Mutating a minibinder against an enterobacterial putative glycosyl transferase

A methionine on an exposed strand marks the binding site on this putative glycosyl transferase from Enterobacteriaceae. Two phenylalanines flank it, and a largely hydrophobic groove runs alongside. A 67-residue minibinder covers the site and is mutated in successive rounds, each built on and compared with the best design so far, called the reference. All structures and changes in binding are computational predictions, not measurements.

Target sequence: MCYFINSDWYFDLHWIDRAIASRDAGYEIHIISHFIDDNIINKFKTFGFICHNVTLDAQSFNALVFFRTYHDVQKIIKNIKPDLLHCITIKPCLIGGVLAKKFNLPVIVSFVGLGRVFSSDSMPLKLLRQFTIAAYKYIASNKRCIFMFEHDRDRKKTG

Starting binder: DEELAEFLREKLKELIDETFDDEDDVDVEVSYSSEGEVYFNSDGDPSQLNIIYVELIRVFLEYVRLQ

Here is the predicted structure of the unmutated complex.
Amino acid sequence: MCYFINSDWYFDLHWIDRAIASRDAGYEIHIISHFIDDNIINKFKTFGFICHNVTLDAQSFNALVFFRTYHDVQKIIKNIKPDLLHCITIKPCLIGGVLAKKFNLPVIVSFVGLGRVFSSDSMPLKLLRQFTIAAYKYIASNKRCIFMFEHDRDRKKTG
Amino acid sequence: DEELAEFLREKLKELIDETFDDEDDVDVEVSYSSEGEVYFNSDGDPSQLNIIYVELIRVFLEYVRLQ
Repeated sequence: MCYFINSDWYFDLHWIDRAIASRDAGYEIHIISHFIDDNIINKFKTFGFICHNVTLDAQSFNALVFFRTYHDVQKIIKNIKPDLLHCITIKPCLIGGVLAKKFNLPVIVSFVGLGRVFSSDSMPLKLLRQFTIAAYKYIASNKRCIFMFEHDRDRKKTG
Repeated sequence: DEELAEFLREKLKELIDETFDDEDDVDVEVSYSSEGEVYFNSDGDPSQLNIIYVELIRVFLEYVRLQ
């Protein structure tokens, strides 16, 4: 079982307990993320998780970086051959959803933060919304895809 | 895929009925869009969500194996 998520701290805060529960259910846990905090990667290793570091800049719109990340994630998934891919946050869902369709893998996509994309009037976020809608429909054409939403996963920490 | 949505809905309803009481504030919804999209929504305490999540994965992989 493989997770693909944008940020190590977000996974540690919101998804770590589910990853532990899945490990306890008998799954080998792989995590593909941009790991910037050595304390987090070491913590994940103590749980027996296999960590794969990729460059994934949430603020970058550089197409070359995006395609490099896609290629790196493709190699990792080819090596792991996971029985399930769970993608979390917008960029991982786009990359992982496309790769899951390519490799005929079961995939769960959790488009966390879509509310910000759809509620903003700023021009860059409006363009991201159109791209996200188009990619969403492409990923949805995969018959082995579940779109996952959770109320507690939408909770704000800024409270 | 409507068949996936029906399979998930049936199996997760069985989990909910067997594992949680009527007074538990837990909810699971599996829906199917006209475009063929399968949606999974859940709400509850973190411990309840962990149980539901593990069962979702188990049921999903069982469905895939049977195909």

The binder's second strand pairs with the backbone of target Phe147, Phe149 and His151. Its second helix lays Tyr53, Ile57, Phe60 and Leu61 along the groove, and binder Phe40 and Tyr53 both meet the methionine, target Met148. Every mutated position belongs to the binder.

Round 1 puts isoleucine in place of Tyr39 and phenylalanine in place of Tyr53, for a large predicted loss. Tyr39 hydrogen-bonds to target Tyr136, and Tyr53 to target Tyr3 and His86. Neither replacement has a hydroxyl to make these bonds, which may explain the loss, but the variant cannot be placed reliably on the target.

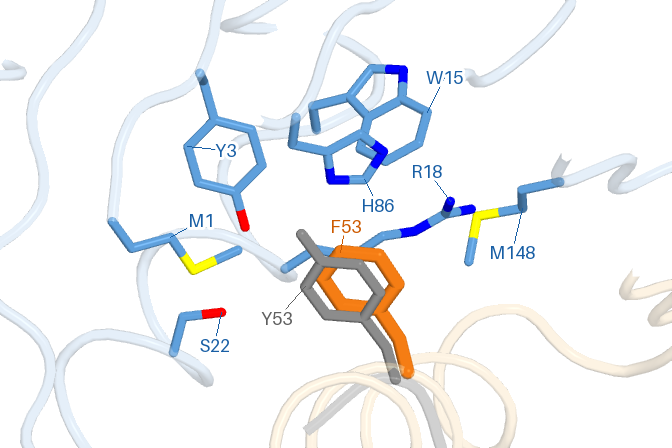
Phenylalanine (orange) in place of Tyr53 (gray), with target Tyr3, His86 and Met148 (blue). In every panel, a dashed line is a polar contact in that particular model; a bond that most other predictions lack is treated as absent in the text.

With alanine in place of Ser42 and glutamate in place of Asp43, round 2 ranks higher and becomes the reference. Glu43 rests against target His151 as the aspartate does, while Ala42 only grazes it and lacks the serine's backbone bonds to target Phe149 and His151. These contacts do not explain the gain.

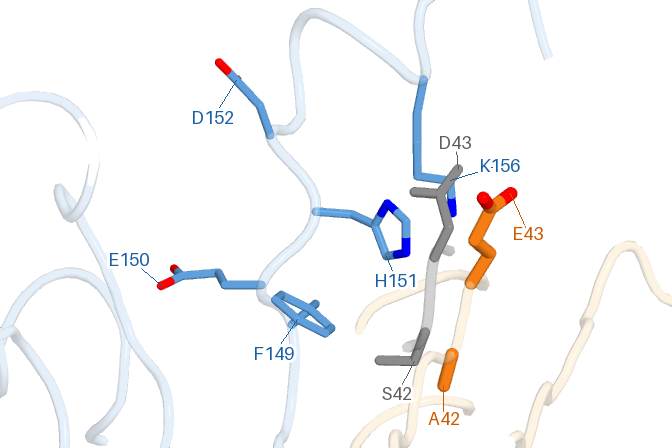
Alanine in place of Ser42 and glutamate in place of Asp43, near target Phe149 and His151.

Serine in place of Asn41 and methionine in place of Leu61 leave the ranking about level in round 3. Ser41 lies against target Phe149, and Met61 adds target Leu84 to the leucine's contacts with Tyr27 and Asp83. The extra reach brings no evident benefit, and neither mutation is kept.

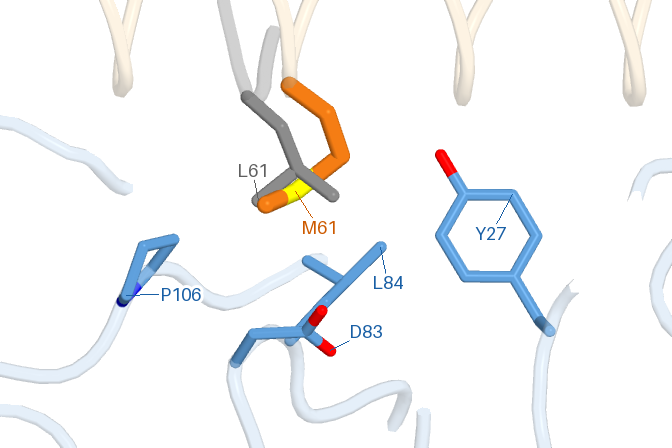
Methionine in place of Leu61, beside target Tyr27, Asp83 and Leu84.

Round 4, with serine in place of Glu43 and valine in place of Ile57, ranks alongside the reference, which stands. Ser43 touches target Arg153 as well as His151. Valine still meets target Met1, Tyr27 and Leu84, suggesting that a smaller branched side chain suffices for this hydrophobic patch.

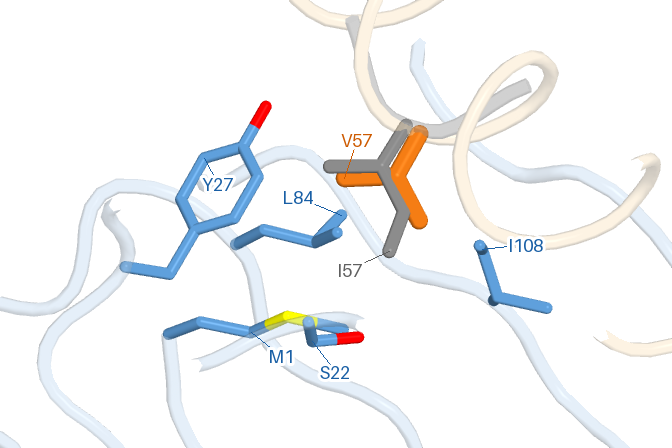
Valine in place of Ile57, among target Met1, Tyr27 and Leu84.

Phenylalanine in place of both Leu4 and Leu56 is computed to be strongly unfavorable in round 5. The leucines, one on each helix, only skim the target. Both rings press on target Ile146, and Phe56 also on Ile108, while binder Phe60 loses target Arg144. The added bulk may disturb how the helices sit.

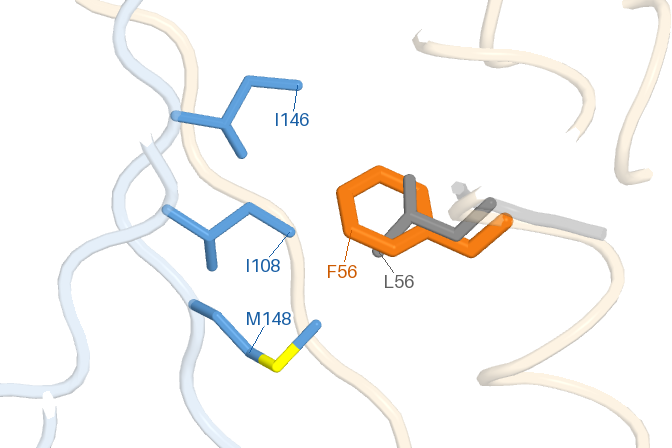
Phenylalanine in place of Leu56, with target Ile108, Ile146 and Met148.

Round 6 tries tryptophan in place of Glu43 and tyrosine in place of Leu61, with little predicted change. Trp43 stays on target His151, and Tyr61 gains target Leu84 and a hydrogen bond to Asp83, although binder Val64 loses target Arg144. Both positions appear to accept large rings, but the reference is unchanged.

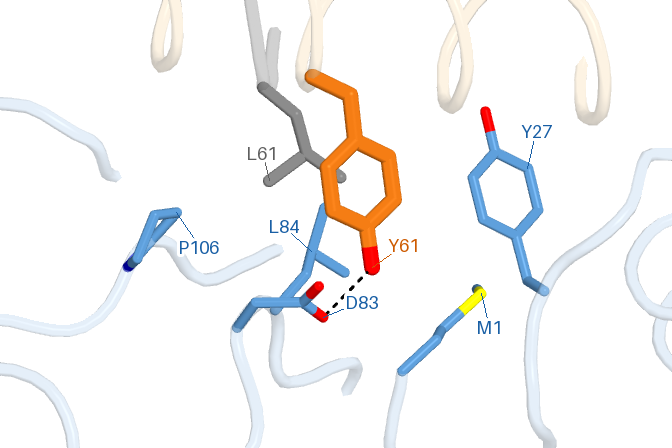
Tyrosine in place of Leu61, near target Tyr27, Asp83 and Leu84.

In round 7, methionine in place of Tyr39, leucine in place of Asn41, glutamate in place of Tyr53 and tryptophan in place of Phe60 give a far poorer predicted binder. No dependable bound arrangement emerges. A carboxylate would be costly to bury in the tyrosine's pocket, and tryptophan may crowd target Pro106 and Ile108, but neither cause is isolated.

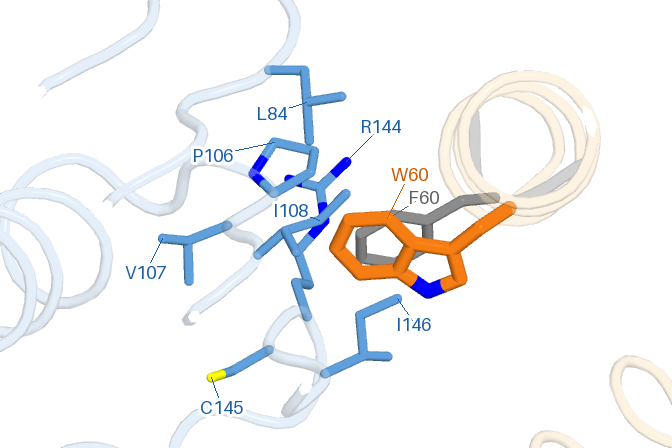
Tryptophan in place of Phe60, among target Leu84, Pro106, Ile108 and Ile146.

Valine in place of Tyr39 and threonine in place of Ala42 are computed to be roughly neutral in round 8 and are not retained. Valine keeps target Phe149 but gives up Phe147, while Thr42 forms a backbone bond with target Phe149. Either the effects offset each other or the ring at 39 matters little.

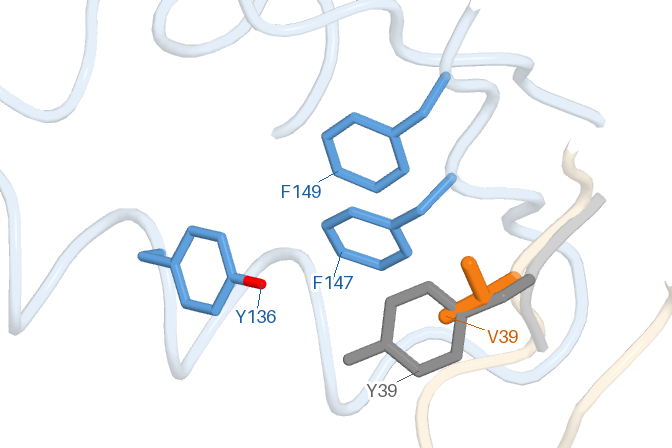
Valine in place of Tyr39, with target Tyr136, Phe147 and Phe149.

Round 9 places glycine at Asp25 and serine at Phe40, and ranks far lower. Loop position 25 has no lasting target contact in either form. Ser40 preserves the backbone bonds to target Phe147 and Phe149 but no longer covers Met148. Lost hydrophobic packing is the likelier cause, though glycine could also loosen the loop.

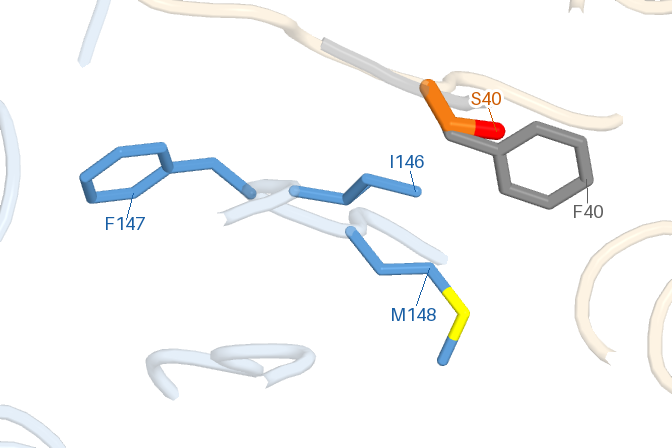
Serine in place of Phe40, beside target Ile146, Phe147 and Met148.

Round 10 combines tyrosine in place of Phe40, leucine in place of Tyr53, valine in place of Ile57 and histidine in place of Leu61, and the predicted loss is large. The complex is too uncertain for its contacts to be read. Leucine cannot reproduce the hydrogen bonds of Tyr53, making it a stronger suspect than the valine tolerated in round 4.

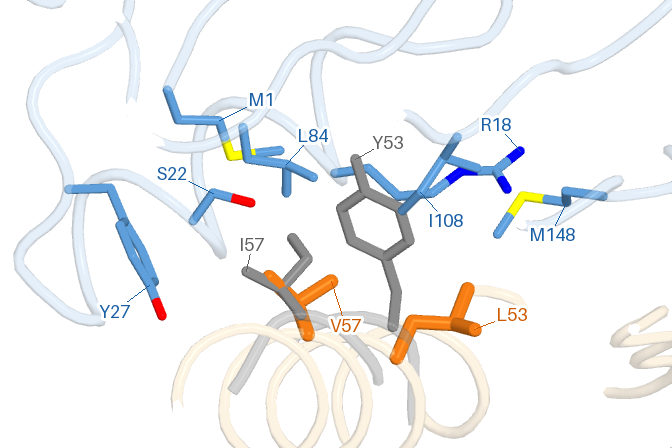
Leucine in place of Tyr53 and valine in place of Ile57, laid onto the earlier pose near target Met1, Tyr27 and Met148.

In round 11, phenylalanine in place of Tyr39, threonine in place of Asp45, serine in place of Pro46 and valine in place of Ile57 bring a predicted gain, and all enter the reference. Phe39 and Val57 keep their predecessors' partners, and Thr45 only brushes the target. At the start of the second helix, where proline makes no steady contact, Ser46 hydrogen-bonds to target Asp152 and Asp154 through both backbone and side chain. Serine offers these carboxylates an amide hydrogen and a hydroxyl that proline lacks. This is a plausible source of the gain, although the mutations are tested together.

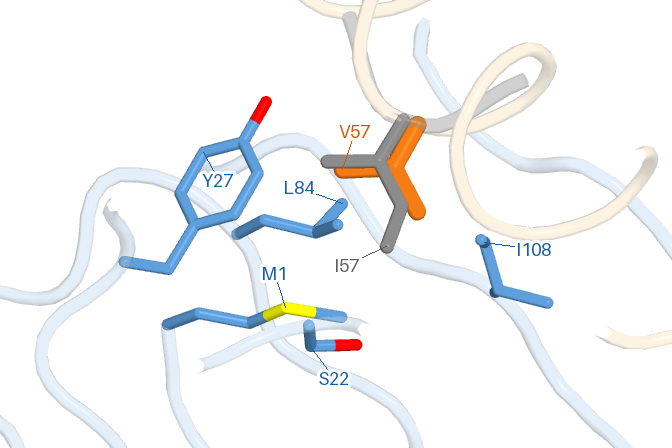
Valine in place of Ile57, with target Met1, Ser22, Tyr27 and Leu84.

Tryptophan in place of Leu4, lysine in place of Phe39, phenylalanine in place of Asn41 and alanine in place of Tyr53 make round 12 a much poorer predicted binder. Ala53 retains only target Arg18, abandoning Met1, Tyr3, His86 and Met148. Lys39 loses target Phe147, and Trp4 takes over target Ile146 from binder Leu8. The emptied tyrosine pocket probably contributes heavily.

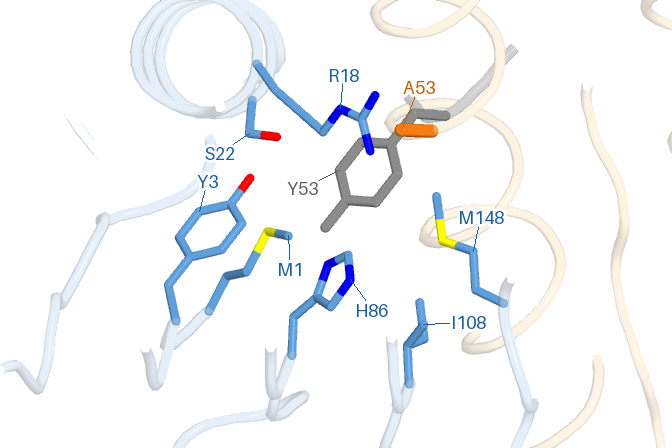
Alanine in place of Tyr53, among target Tyr3, Arg18, His86 and Met148.

Round 13 has arginine in place of Glu37, serine in place of Ala42, aspartate in place of Thr45 and methionine in place of Leu61, and is computed to be unfavorable. Arg37 forfeits a hydrogen bond to target Tyr136, and Asp45 brings a negative charge close to target Asp154. Either could be responsible, whereas Ser42 and Met61 preserve the existing contacts.

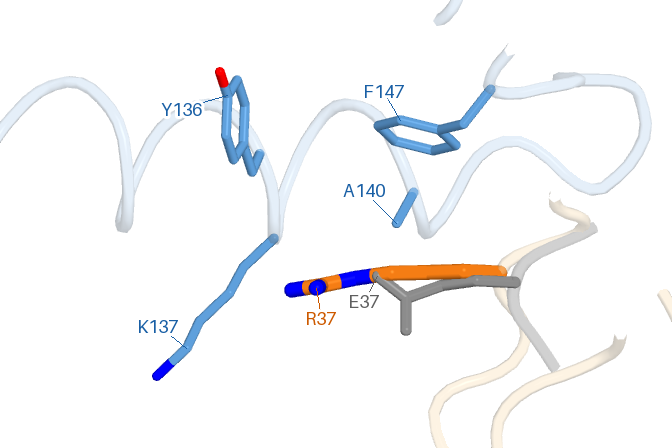
Arginine in place of Glu37, near target Tyr136, Ala140 and Phe147.

With isoleucine in place of Val26 and serine in place of Leu49, round 14 ranks lower. The short serine loses the leucine's contact with target Asp152. In the loop, Ile26 makes no steady contact, and neighboring Asp25 loses its salt bridge and backbone hydrogen bond to target Arg153. This end of the interface seems less well supported.

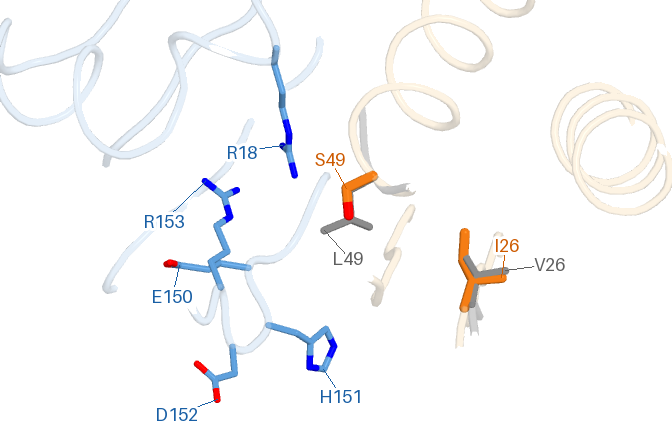
Serine in place of Leu49 and isoleucine in place of Val26, with target Asp152 and Arg153.

Round 15 introduces serine in place of Asp21, glutamate in place of Asp24, leucine in place of Asn41 and serine in place of Glu43, and roughly ties with the reference without replacing it. The two loop positions stay clear of the target, and Leu41 only grazes target Phe149. Ser43 gives up a hydrogen bond to target His151 and a salt bridge to Arg153, so these appear dispensable.

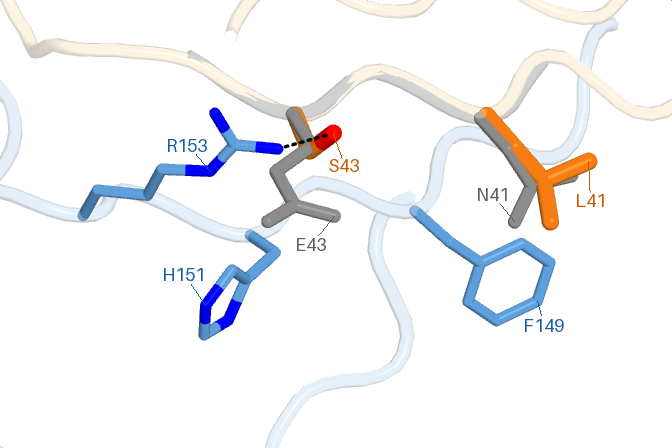
Serine in place of Glu43 and leucine in place of Asn41, beside target Phe149, His151 and Arg153.

Proline in place of Asp22 and isoleucine in place of Val26 make little predicted difference in round 16 and are set aside. Position 22 remains off the target, and either residue at 26 lightly touches target Arg153. That isoleucine is tolerated here points toward Ser49 as the liability in round 14.

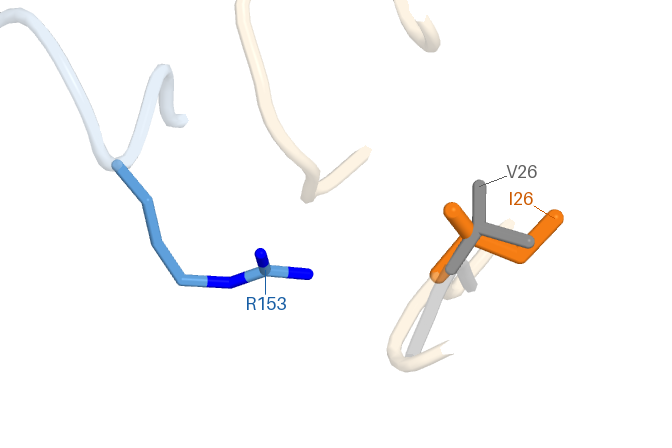
Isoleucine in place of Val26, near target Arg153.

In round 17, glutamine in place of Phe60 and phenylalanine in place of Leu61 produce a predicted loss. Gln60 hydrogen-bonds to the backbone of target Val107 and Arg144 but loses the ring's packing against Ile108 and Arg144, while Phe61 adds target Leu84. Since position 61 accepts a ring in round 6, the polar residue in the hydrophobic seat of Phe60 is the likelier cause.

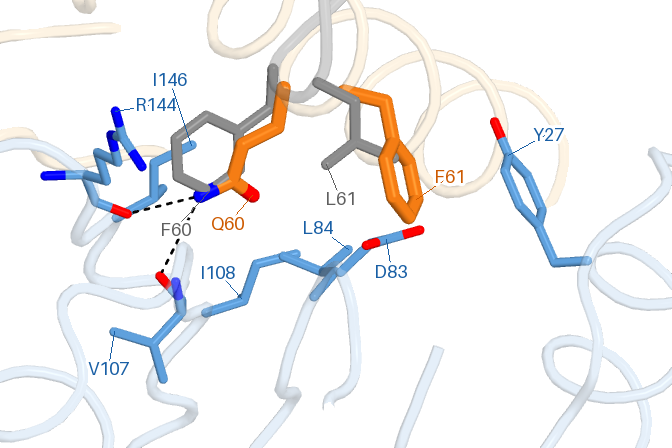
Glutamine in place of Phe60 and phenylalanine in place of Leu61, with target Leu84, Val107, Ile108 and Arg144.

The best design is that of round 11, a far better predicted binder than the start, with a confidently modeled interface. It carries Ala42 and Glu43 from round 2, together with Phe39, Thr45, Ser46 and Val57.

Final binder: DEELAEFLREKLKELIDETFDDEDDVDVEVSYSSEGEVFFNAEGTSSQLNIIYVELVRVFLEYVRLQ

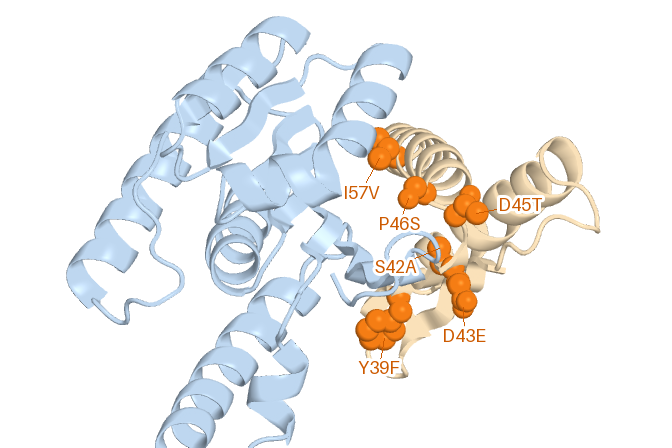
The final complex, with the target pale blue, the binder pale orange and side chains that differ from the start as orange spheres.

The predictions favor a binder that pairs with the target strand from Phe147 to His151 and fills the adjoining groove with aromatic side chains. They point to phenylalanine at 40 over target Met148, tyrosine at 53 bonded to target Tyr3 and His86, and phenylalanine at 60 against target Pro106, Ile108 and Ile146, although none is mutated alone. Near target Asp152 and Asp154, they favor a neutral residue at 45, a small hydrogen-bond donor at 46 and leucine at 49. A hydrophobic residue suits 39 and a branched aliphatic one suits 57, while 41, 43 and 61 are permissive. They argue against shrinking the aromatic anchors or removing the hydroxyl of Tyr53, adding bulky rings at 4 and 56, and placing negative charge beside target Asp154.